# A nanobody against 8-oxo-dGTP diphosphatase

The target is 8-oxo-dGTP diphosphatase from Spirochaetaceae.

Target sequence: MSGRSIAGLAERQGRYFLAKRKPGGDLGNKWELPGGKLEEGESPQEAMVREWMEELELKVETADLLGSGTFTHKGKEYLLEMYSVSFDDEPQVFHEHVETGWFTAEEIDALDLAGSDRIVLSAYMKEVQAP

Starting nanobody, numbered sequentially along its chain: QVQLVESGGGLVQAGGSLRLSCAASGRTFSTYDMGWFRQAPGKEREFVAAILGGDGRTYYADSVKGRFTISRDNAKNTVYLQMNSLKPEDTAVYYCAALVFFAPRYPSPSFVKYWGQGTQVTVSS

Folding the sequences together gives this model.
Amino acid sequence: MSGRSIAGLAERQGRYFLAKRKPGGDLGNKWELPGGKLEEGESPQEAMVREWMEELELKVETADLLGSGTFTHKGKEYLLEMYSVSFDDEPQVFHEHVETGWFTAEEIDALDLAGSDRIVLSAYMKEVQAP
Amino acid sequence: QVQLVESGGGLVQAGGSLRLSCAASGRTFSTYDMGWFRQAPGKEREFVAAILGGDGRTYYADSVKGRFTISRDNAKNTVYLQMNSLKPEDTAVYYCAALVFFAPRYPSPSFVKYWGQGTQVTVSS
Repeated sequence: MSGRSIAGLAERQGRYFLAKRKPGGDLGNKWELPGGKLEEGESPQEAMVREWMEELELKVETADLLGSGTFTHKGKEYLLEMYSVSFDDEPQVFHEHVETGWFTAEEIDALDLAGSDRIVLSAYMKEVQAP
Repeated sequence: QVQLVESGGGLVQAGGSLRLSCAASGRTFSTYDMGWFRQAPGKEREFVAAILGGDGRTYYADSVKGRFTISRDNAKNTVYLQMNSLKPEDTAVYYCAALVFFAPRYPSPSFVKYWGQGTQVTVSS
């Protein structure tokens, strides 16, 4: 079995936080939910704090699981878990990303998102908008 | 590519218990969130319970909380649903499901990748 990854979704007044990856590689220039693979023995909360600090130098608090899905990357299946996160500061350093922003659901539809993030986020948005 | 086979359904008196089993084929079992859904005559399939592939956390529909328990045994590729304190309104066909997506606040049958064939549970009063 390949792995278990987390991604964080921050929401402020109907807008959602995304980060645009630096050029290069398979996911270059795509927008994503910041996150990454869990290391051995890490809880999702611990992995979220580590990944967001490493990537954006942001101290985050992790709350509810918003969605979970099974995805395939390079022939291997993995679980992606999207959590609600919050933070007070603004990103100070861009290690993996060239840009961040806060987007409405409609604006997100127009963004070039990484594939698994697109699927998980789109499914979540449809469920939240259901009557 | 993955087959799910339920067993353990049947007729039971109100207040009774049943344990459903779902045998899964394939090595991808542990990479899926797994769940149970049910469908009463004339109604849509509704969520009953889920268990996450990552760490085994469990989630339940409000109508079954405290009465039903989902569990999984990855060594046996099997998911279980222990149903206690059964009520006539629990009467339905119960389906095992492998989920491509699971949202705890809005669980949906539209995100099921593999369904089992279903097993009938009938609770008489």

Every structure and every effect on binding described here is predicted by computation, not measured.

## 1. Tyr32 to Lys

Tyr32, in the nanobody's CDR1, rests against target Thr70 and hydrogen-bonds to target Glu77. Swapping it for Lys is predicted to weaken binding greatly.

The variant has no reliable docked structure. Lys might have paired with Glu77, but a positive charge apparently cannot replace the ring and its hydroxyl.

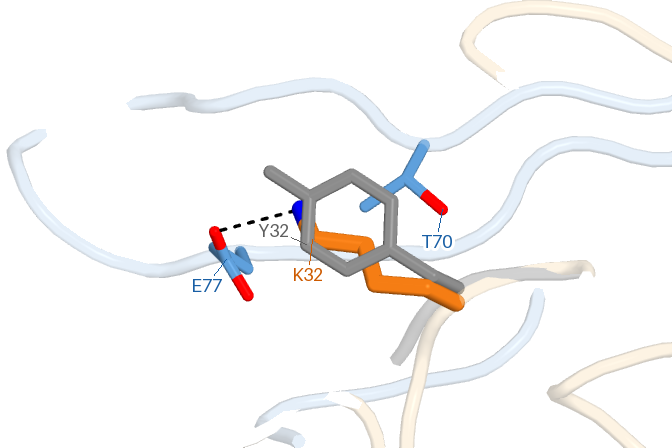
Tyr32 to Lys, with the old side chain gray, the new one orange, and target Thr70 and Glu77 blue. These views use one predicted model apiece and draw its polar contacts as dashes; the text goes by what most predictions agree on, which may be fewer bonds.

## 2. Gly54 to Asn and Tyr106 to Phe

Gly54 in CDR2 grazes target Arg4, Leu79 and Glu81, while Tyr106 in CDR3 lies against target Glu127 and Val128. With both swaps, the nanobody is far less likely to bind, by the model.

The model cannot place it with confidence, so no contacts reveal which swap is responsible.

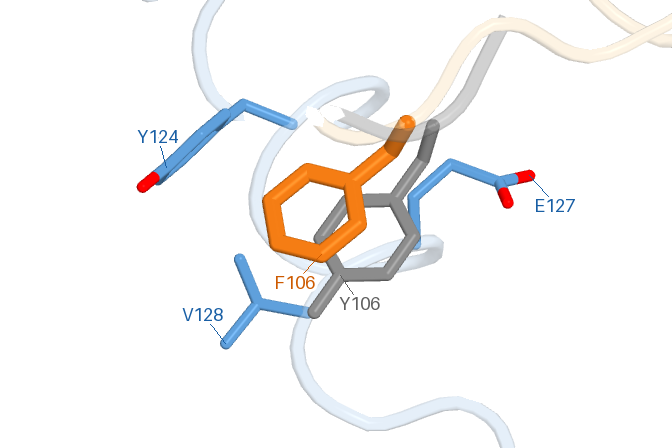
Tyr106 to Phe, beside target Tyr124, Glu127 and Val128.

## 3. Ser30 to Leu

Ser30 in CDR1 only brushes target Met1. The Leu variant is superior by the score and becomes the parent, the design that further swaps build on.

Leu30 has no consistent contact with the target, but binder Arg27 gains a salt bridge to target Glu77. The benefit may be indirect, through a shift in the loop.

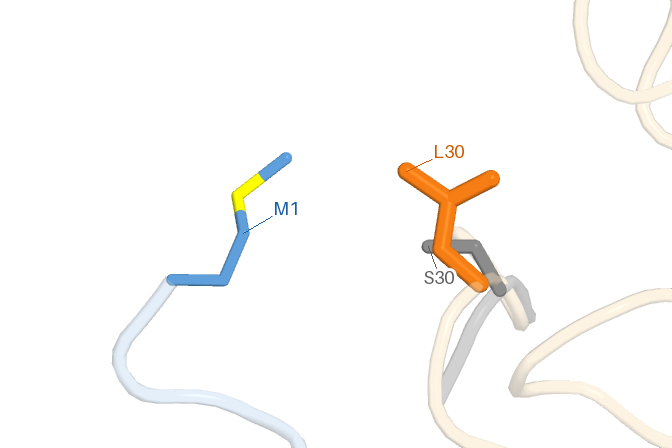
Ser30 to Leu, with target Met1.

## 4. Thr31 to Leu

Binder Thr31 makes a backbone hydrogen bond to target Thr70 and another hydrogen bond to target Glu77. Leu here is predicted to weaken binding, and the parent stays.

The backbone bond survives, but Leu31 merely leans on Glu77. Binder Thr28 now touches that glutamate too, while Arg27 loses its salt bridge. Trading two polar contacts for packing probably suits a carboxylate poorly.

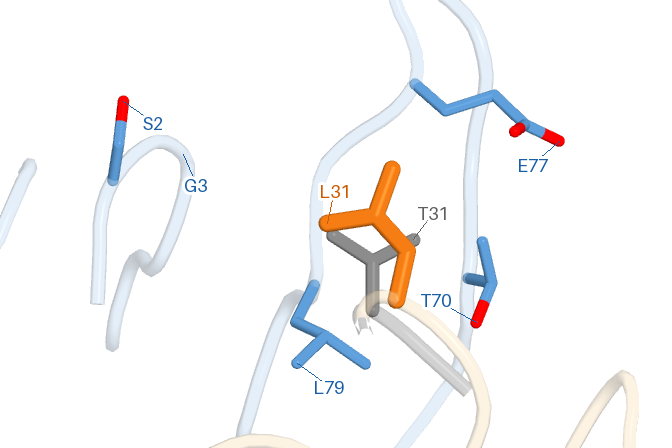
Thr31 to Leu, among target Ser2, Gly3, Thr70, Glu77 and Leu79.

## 5. Tyr59 to Lys and Leu99 to Arg

Tyr59 in CDR2 scarcely reaches target Leu65, and Leu99 in CDR3 has similarly little contact with target Thr70. By the score, the double swap is far inferior to the parent.

No dependable complex emerges. The new charges may disturb residues that support the loops, though their effects cannot be separated.

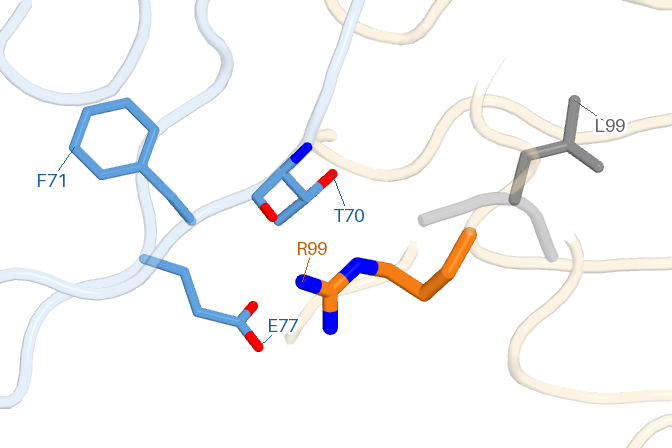
Leu99 to Arg, overlaid on the parent's pose near target Thr70, Phe71 and Glu77.

## 6. Gly54 to Pro and Val100 to Ile

Binder Gly54 skims target Arg4, Leu79 and Glu81, and binder Val100 hydrogen-bonds to target Thr70, backbone to backbone. Together these swaps are predicted to weaken binding sharply.

Again the docking is uncertain. Pro could restrict a turn that needs glycine's flexibility, or Ile could crowd the backbone pairing.

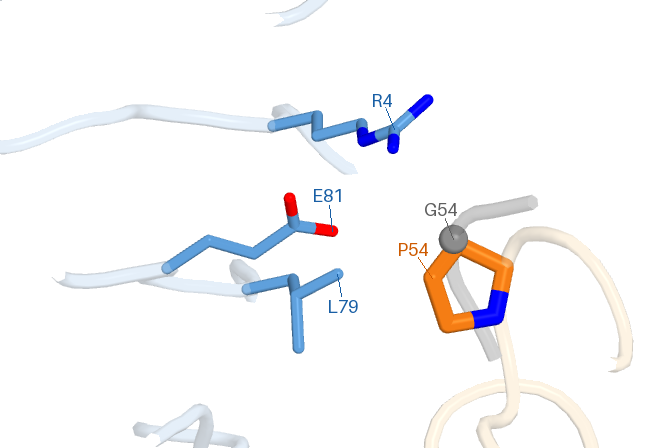
Gly54 to Pro, facing target Arg4, Leu79 and Glu81.

## 7. Tyr32 to Met

In the parent, Tyr32 contacts target Thr70 and Glu77 and hydrogen-bonds to the latter. By the model, the Met variant is much less likely to bind.

Met32 keeps only a faint contact with Thr70. Since both Lys and Met fare badly, the position seems to need something neither flexible chain offers, probably a rigid ring that holds a hydroxyl toward Glu77.

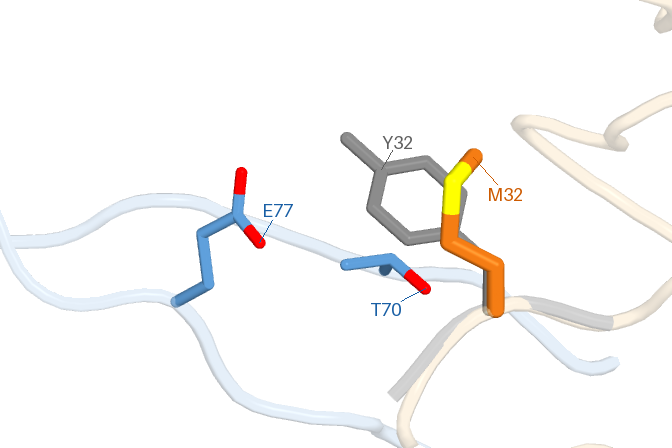
Tyr32 to Met, next to target Thr70 and Glu77.

## 8. Asp33 to Tyr

Asp33 in CDR1 hydrogen-bonds to target Ser68. Tyr makes the design far inferior by the score.

The ring lies on Ser68 and hydrogen-bonds to target Glu81. Binder Phe101 gains contact with target Gly69, but binder Asp55 loses its packing against target Arg4. The new contacts presumably cannot repay the lost Ser68 bond and the cost of fitting a large ring.

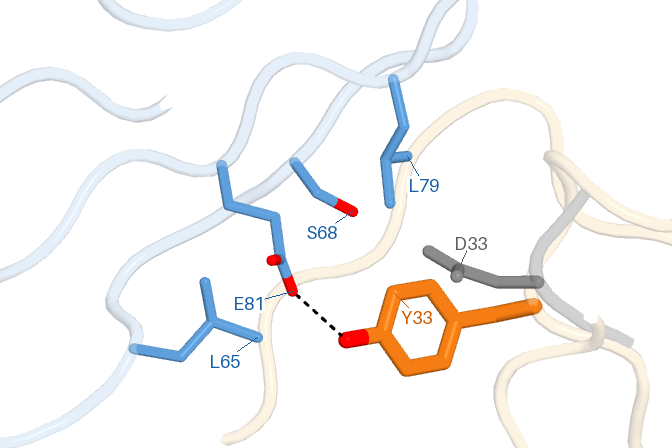
Asp33 to Tyr, with target Leu65, Ser68, Leu79 and Glu81.

## 9. Thr31 to Leu, Ala103 to Leu and Phe111 to Tyr

Binder Thr31 hydrogen-bonds to target Thr70 and Glu77. In CDR3, Ala103 grazes target Leu66 and Gly67, and Phe111 sits against target Ala123. The three swaps together are predicted to strengthen binding, and all pass into the parent.

Leu31 keeps the backbone bond and contacts target Gly3 and Glu77. Leu103 reaches Ala123 and Tyr124 on a target helix, and Tyr111 hydrogen-bonds to Glu127 on that helix. Binder Phe101 shifts from target Gly67, Ser68 and Val120 to Ile119, while binder Tyr106 gains contact with target Val128.

Leu31 alone was unfavorable, so the gain plausibly comes from CDR3 covering the helix better, although no single swap can take the credit.

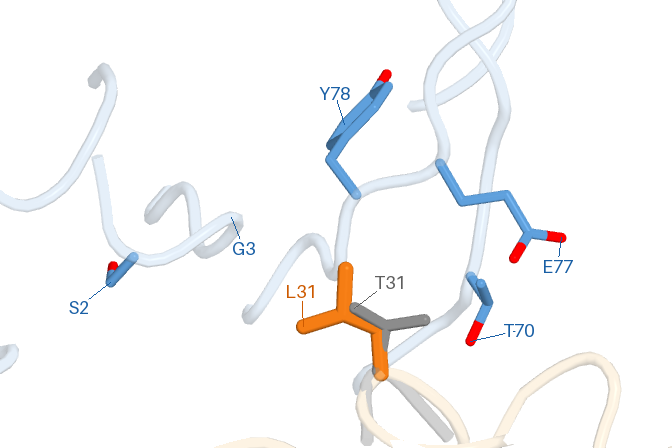
Thr31 to Leu, among target Ser2, Gly3, Thr70, Glu77 and Tyr78.

## 10. Asp33 to Asn

Binder Asp33, still hydrogen-bonded to target Ser68, becomes its neutral amide counterpart. This variant is more likely to bind, by the model, and is the new parent.

Asn33 makes the same bond, so the contacts do not explain the gain. Perhaps a neutral group is easier to bury, while Asn, unlike Tyr, remains small enough to fit.

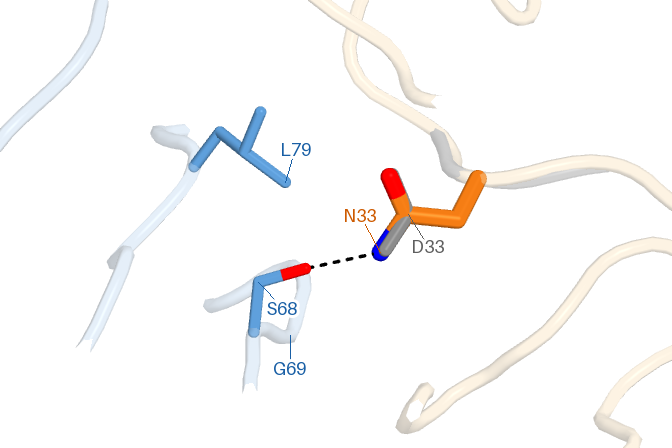
Asp33 to Asn, beside target Ser68, Gly69 and Leu79.

## 11. Pro104 to Leu

Pro104 in CDR3 nestles against target Leu65 and Leu66. The swap is predicted to weaken binding severely.

Leu104 retains only the Leu65 contact. Hydrophobicity appears insufficient here, and proline's ring probably also holds the loop in shape.

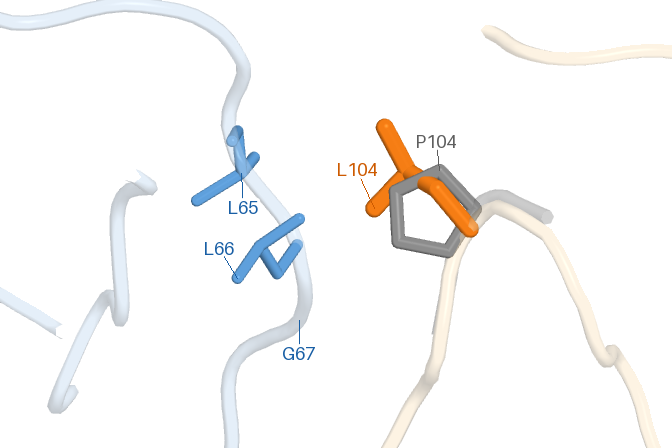
Pro104 to Leu, with target Leu65, Leu66 and Gly67.

## 12. Tyr106 to Phe

Binder Tyr106 lies against target Glu127 and Val128, and this swap removes only its hydroxyl. The variant is about level with the parent by the score, and Tyr stays.

Phe106 keeps both contacts, suggesting that the ring does the work. This also points to Gly54 to Asn as the likelier problem in variant 2, although the parent has since changed.

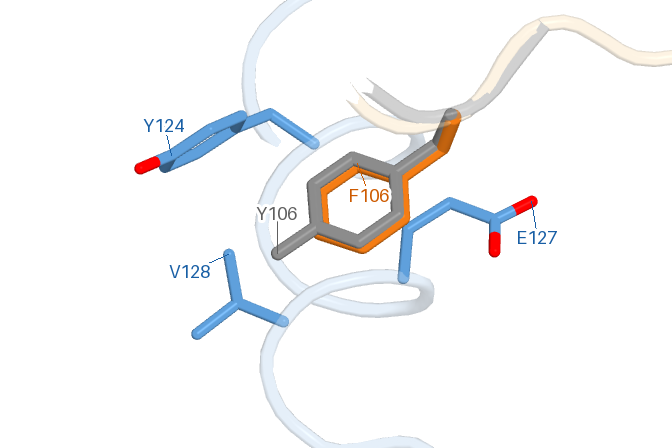
Tyr106 to Phe, near target Tyr124, Glu127 and Val128.

## 13. Arg27 to Lys

Arg27 in CDR1 forms a salt bridge with target Glu77. Lys leaves predicted binding essentially unchanged, so the parent keeps Arg.

Lys27 preserves the bridge, though binder Leu31 loses contact with Glu77. Either positive side chain seems to serve.

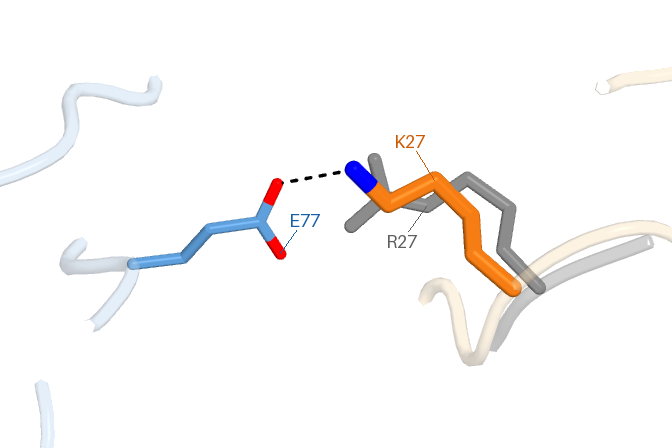
Arg27 to Lys, with target Glu77.

## 14. Leu103 to Gly

Binder Leu103 covers target Ala123, Tyr124 and Glu127. Without that side chain, the nanobody is far less likely to bind, by the model.

Gly103 only skims target Leu66, Gly67 and Glu127. Elsewhere, binder Thr28 gains packing and a hydrogen bond with target Glu77, but Arg27 loses its salt bridge there, and binder Asp55 loses its packing and salt bridge with target Arg4. Bulk at position 103 may help seat the whole nanobody.

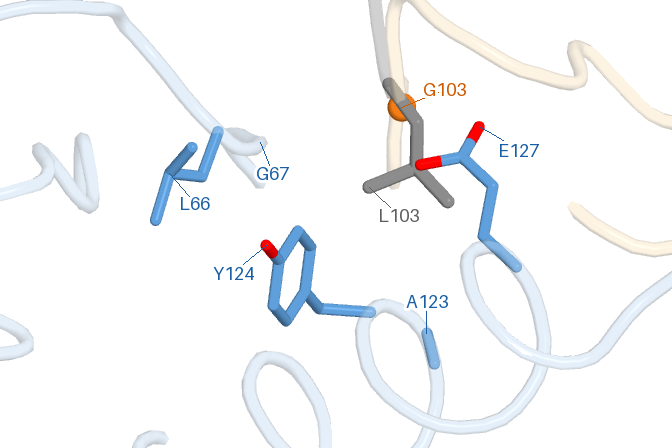
Leu103 to Gly, among target Leu66, Gly67, Ala123, Tyr124 and Glu127.

## 15. Phe101 to Leu and Leu103 to Tyr

Binder Phe101 touches target Phe71, Ile119 and Ala123, and binder Leu103 touches target Ala123, Tyr124 and Glu127. The double swap is superior by the score and is kept.

Leu101 settles on target Ile119 and Val120. Tyr103 spans target Gly67, Ala123 and Tyr124 and hydrogen-bonds to the Val120 backbone. Binder Tyr111 gains contact with Ala123, while binder Tyr32 loses its packing against target Glu77 but keeps the hydrogen bond. Moving the ring from 101 to 103 may fill the space between strand and helix better, but neither swap is tested alone.

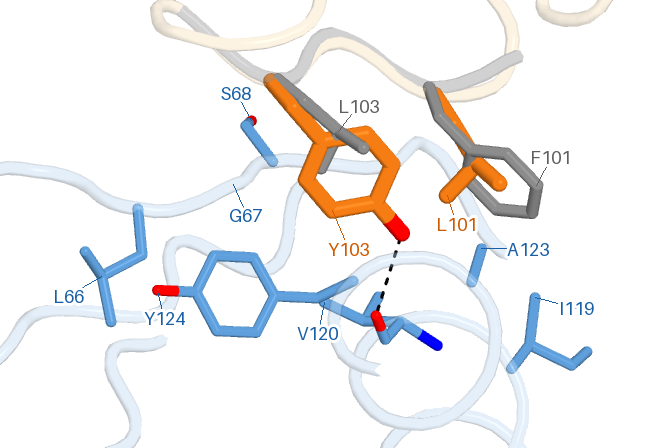
Phe101 to Leu and Leu103 to Tyr, with target Gly67, Ile119, Val120, Ala123 and Tyr124.

## What this target wants from a binder

Variant 15 is the best design overall, far superior to the start by the score, and its interface is confidently predicted. It carries Leu30, Leu31, Asn33, Leu101, Tyr103 and Tyr111.

Final sequence: QVQLVESGGGLVQAGGSLRLSCAASGRTFLLYNMGWFRQAPGKEREFVAAILGGDGRTYYADSVKGRFTISRDNAKNTVYLQMNSLKPEDTAVYYCAALVLFYPRYPSPSYVKYWGQGTQVTVSS

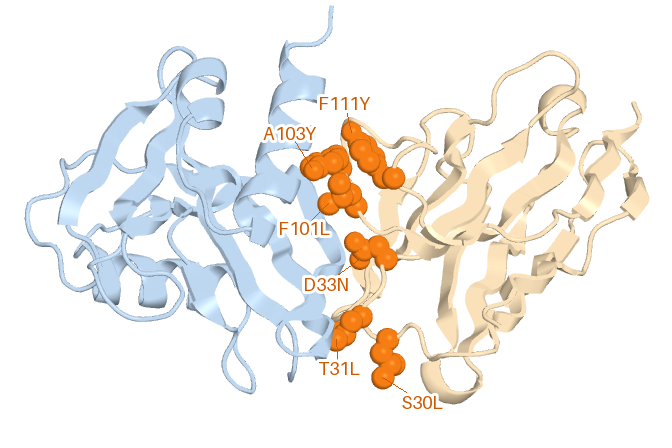
The final complex, with the target pale blue, the binder pale orange, and side chains that differ from the start as orange spheres.

The predictions favor a CDR3 that pairs with a target strand and covers the neighboring helix. Binder Val100 and Phe102 make backbone bonds to target Thr70 and Ser68. Against the helix, the favored binder has a hydrophobic residue at 101, a large side chain at 103, and aromatic rings at 106 and 111, with Tyr or Phe serving at 106.

The other loops supply most of the polar side-chain contacts. Target Glu77 is met by binder Tyr32 and a positive residue at 27, and target Ser68 by a small, neutral hydrogen-bonding residue at 33. Binder Asp55 and Arg57 form salt bridges with target Arg4 and Glu81, respectively, though neither is varied.

The predictions disfavor flexible chains in place of binder Tyr32, a large ring at 33, Gly at 103 and Leu in place of Pro104. Replacing Gly54 or adding positive charges at 59 and 99 also looks risky, though that evidence comes only from paired swaps.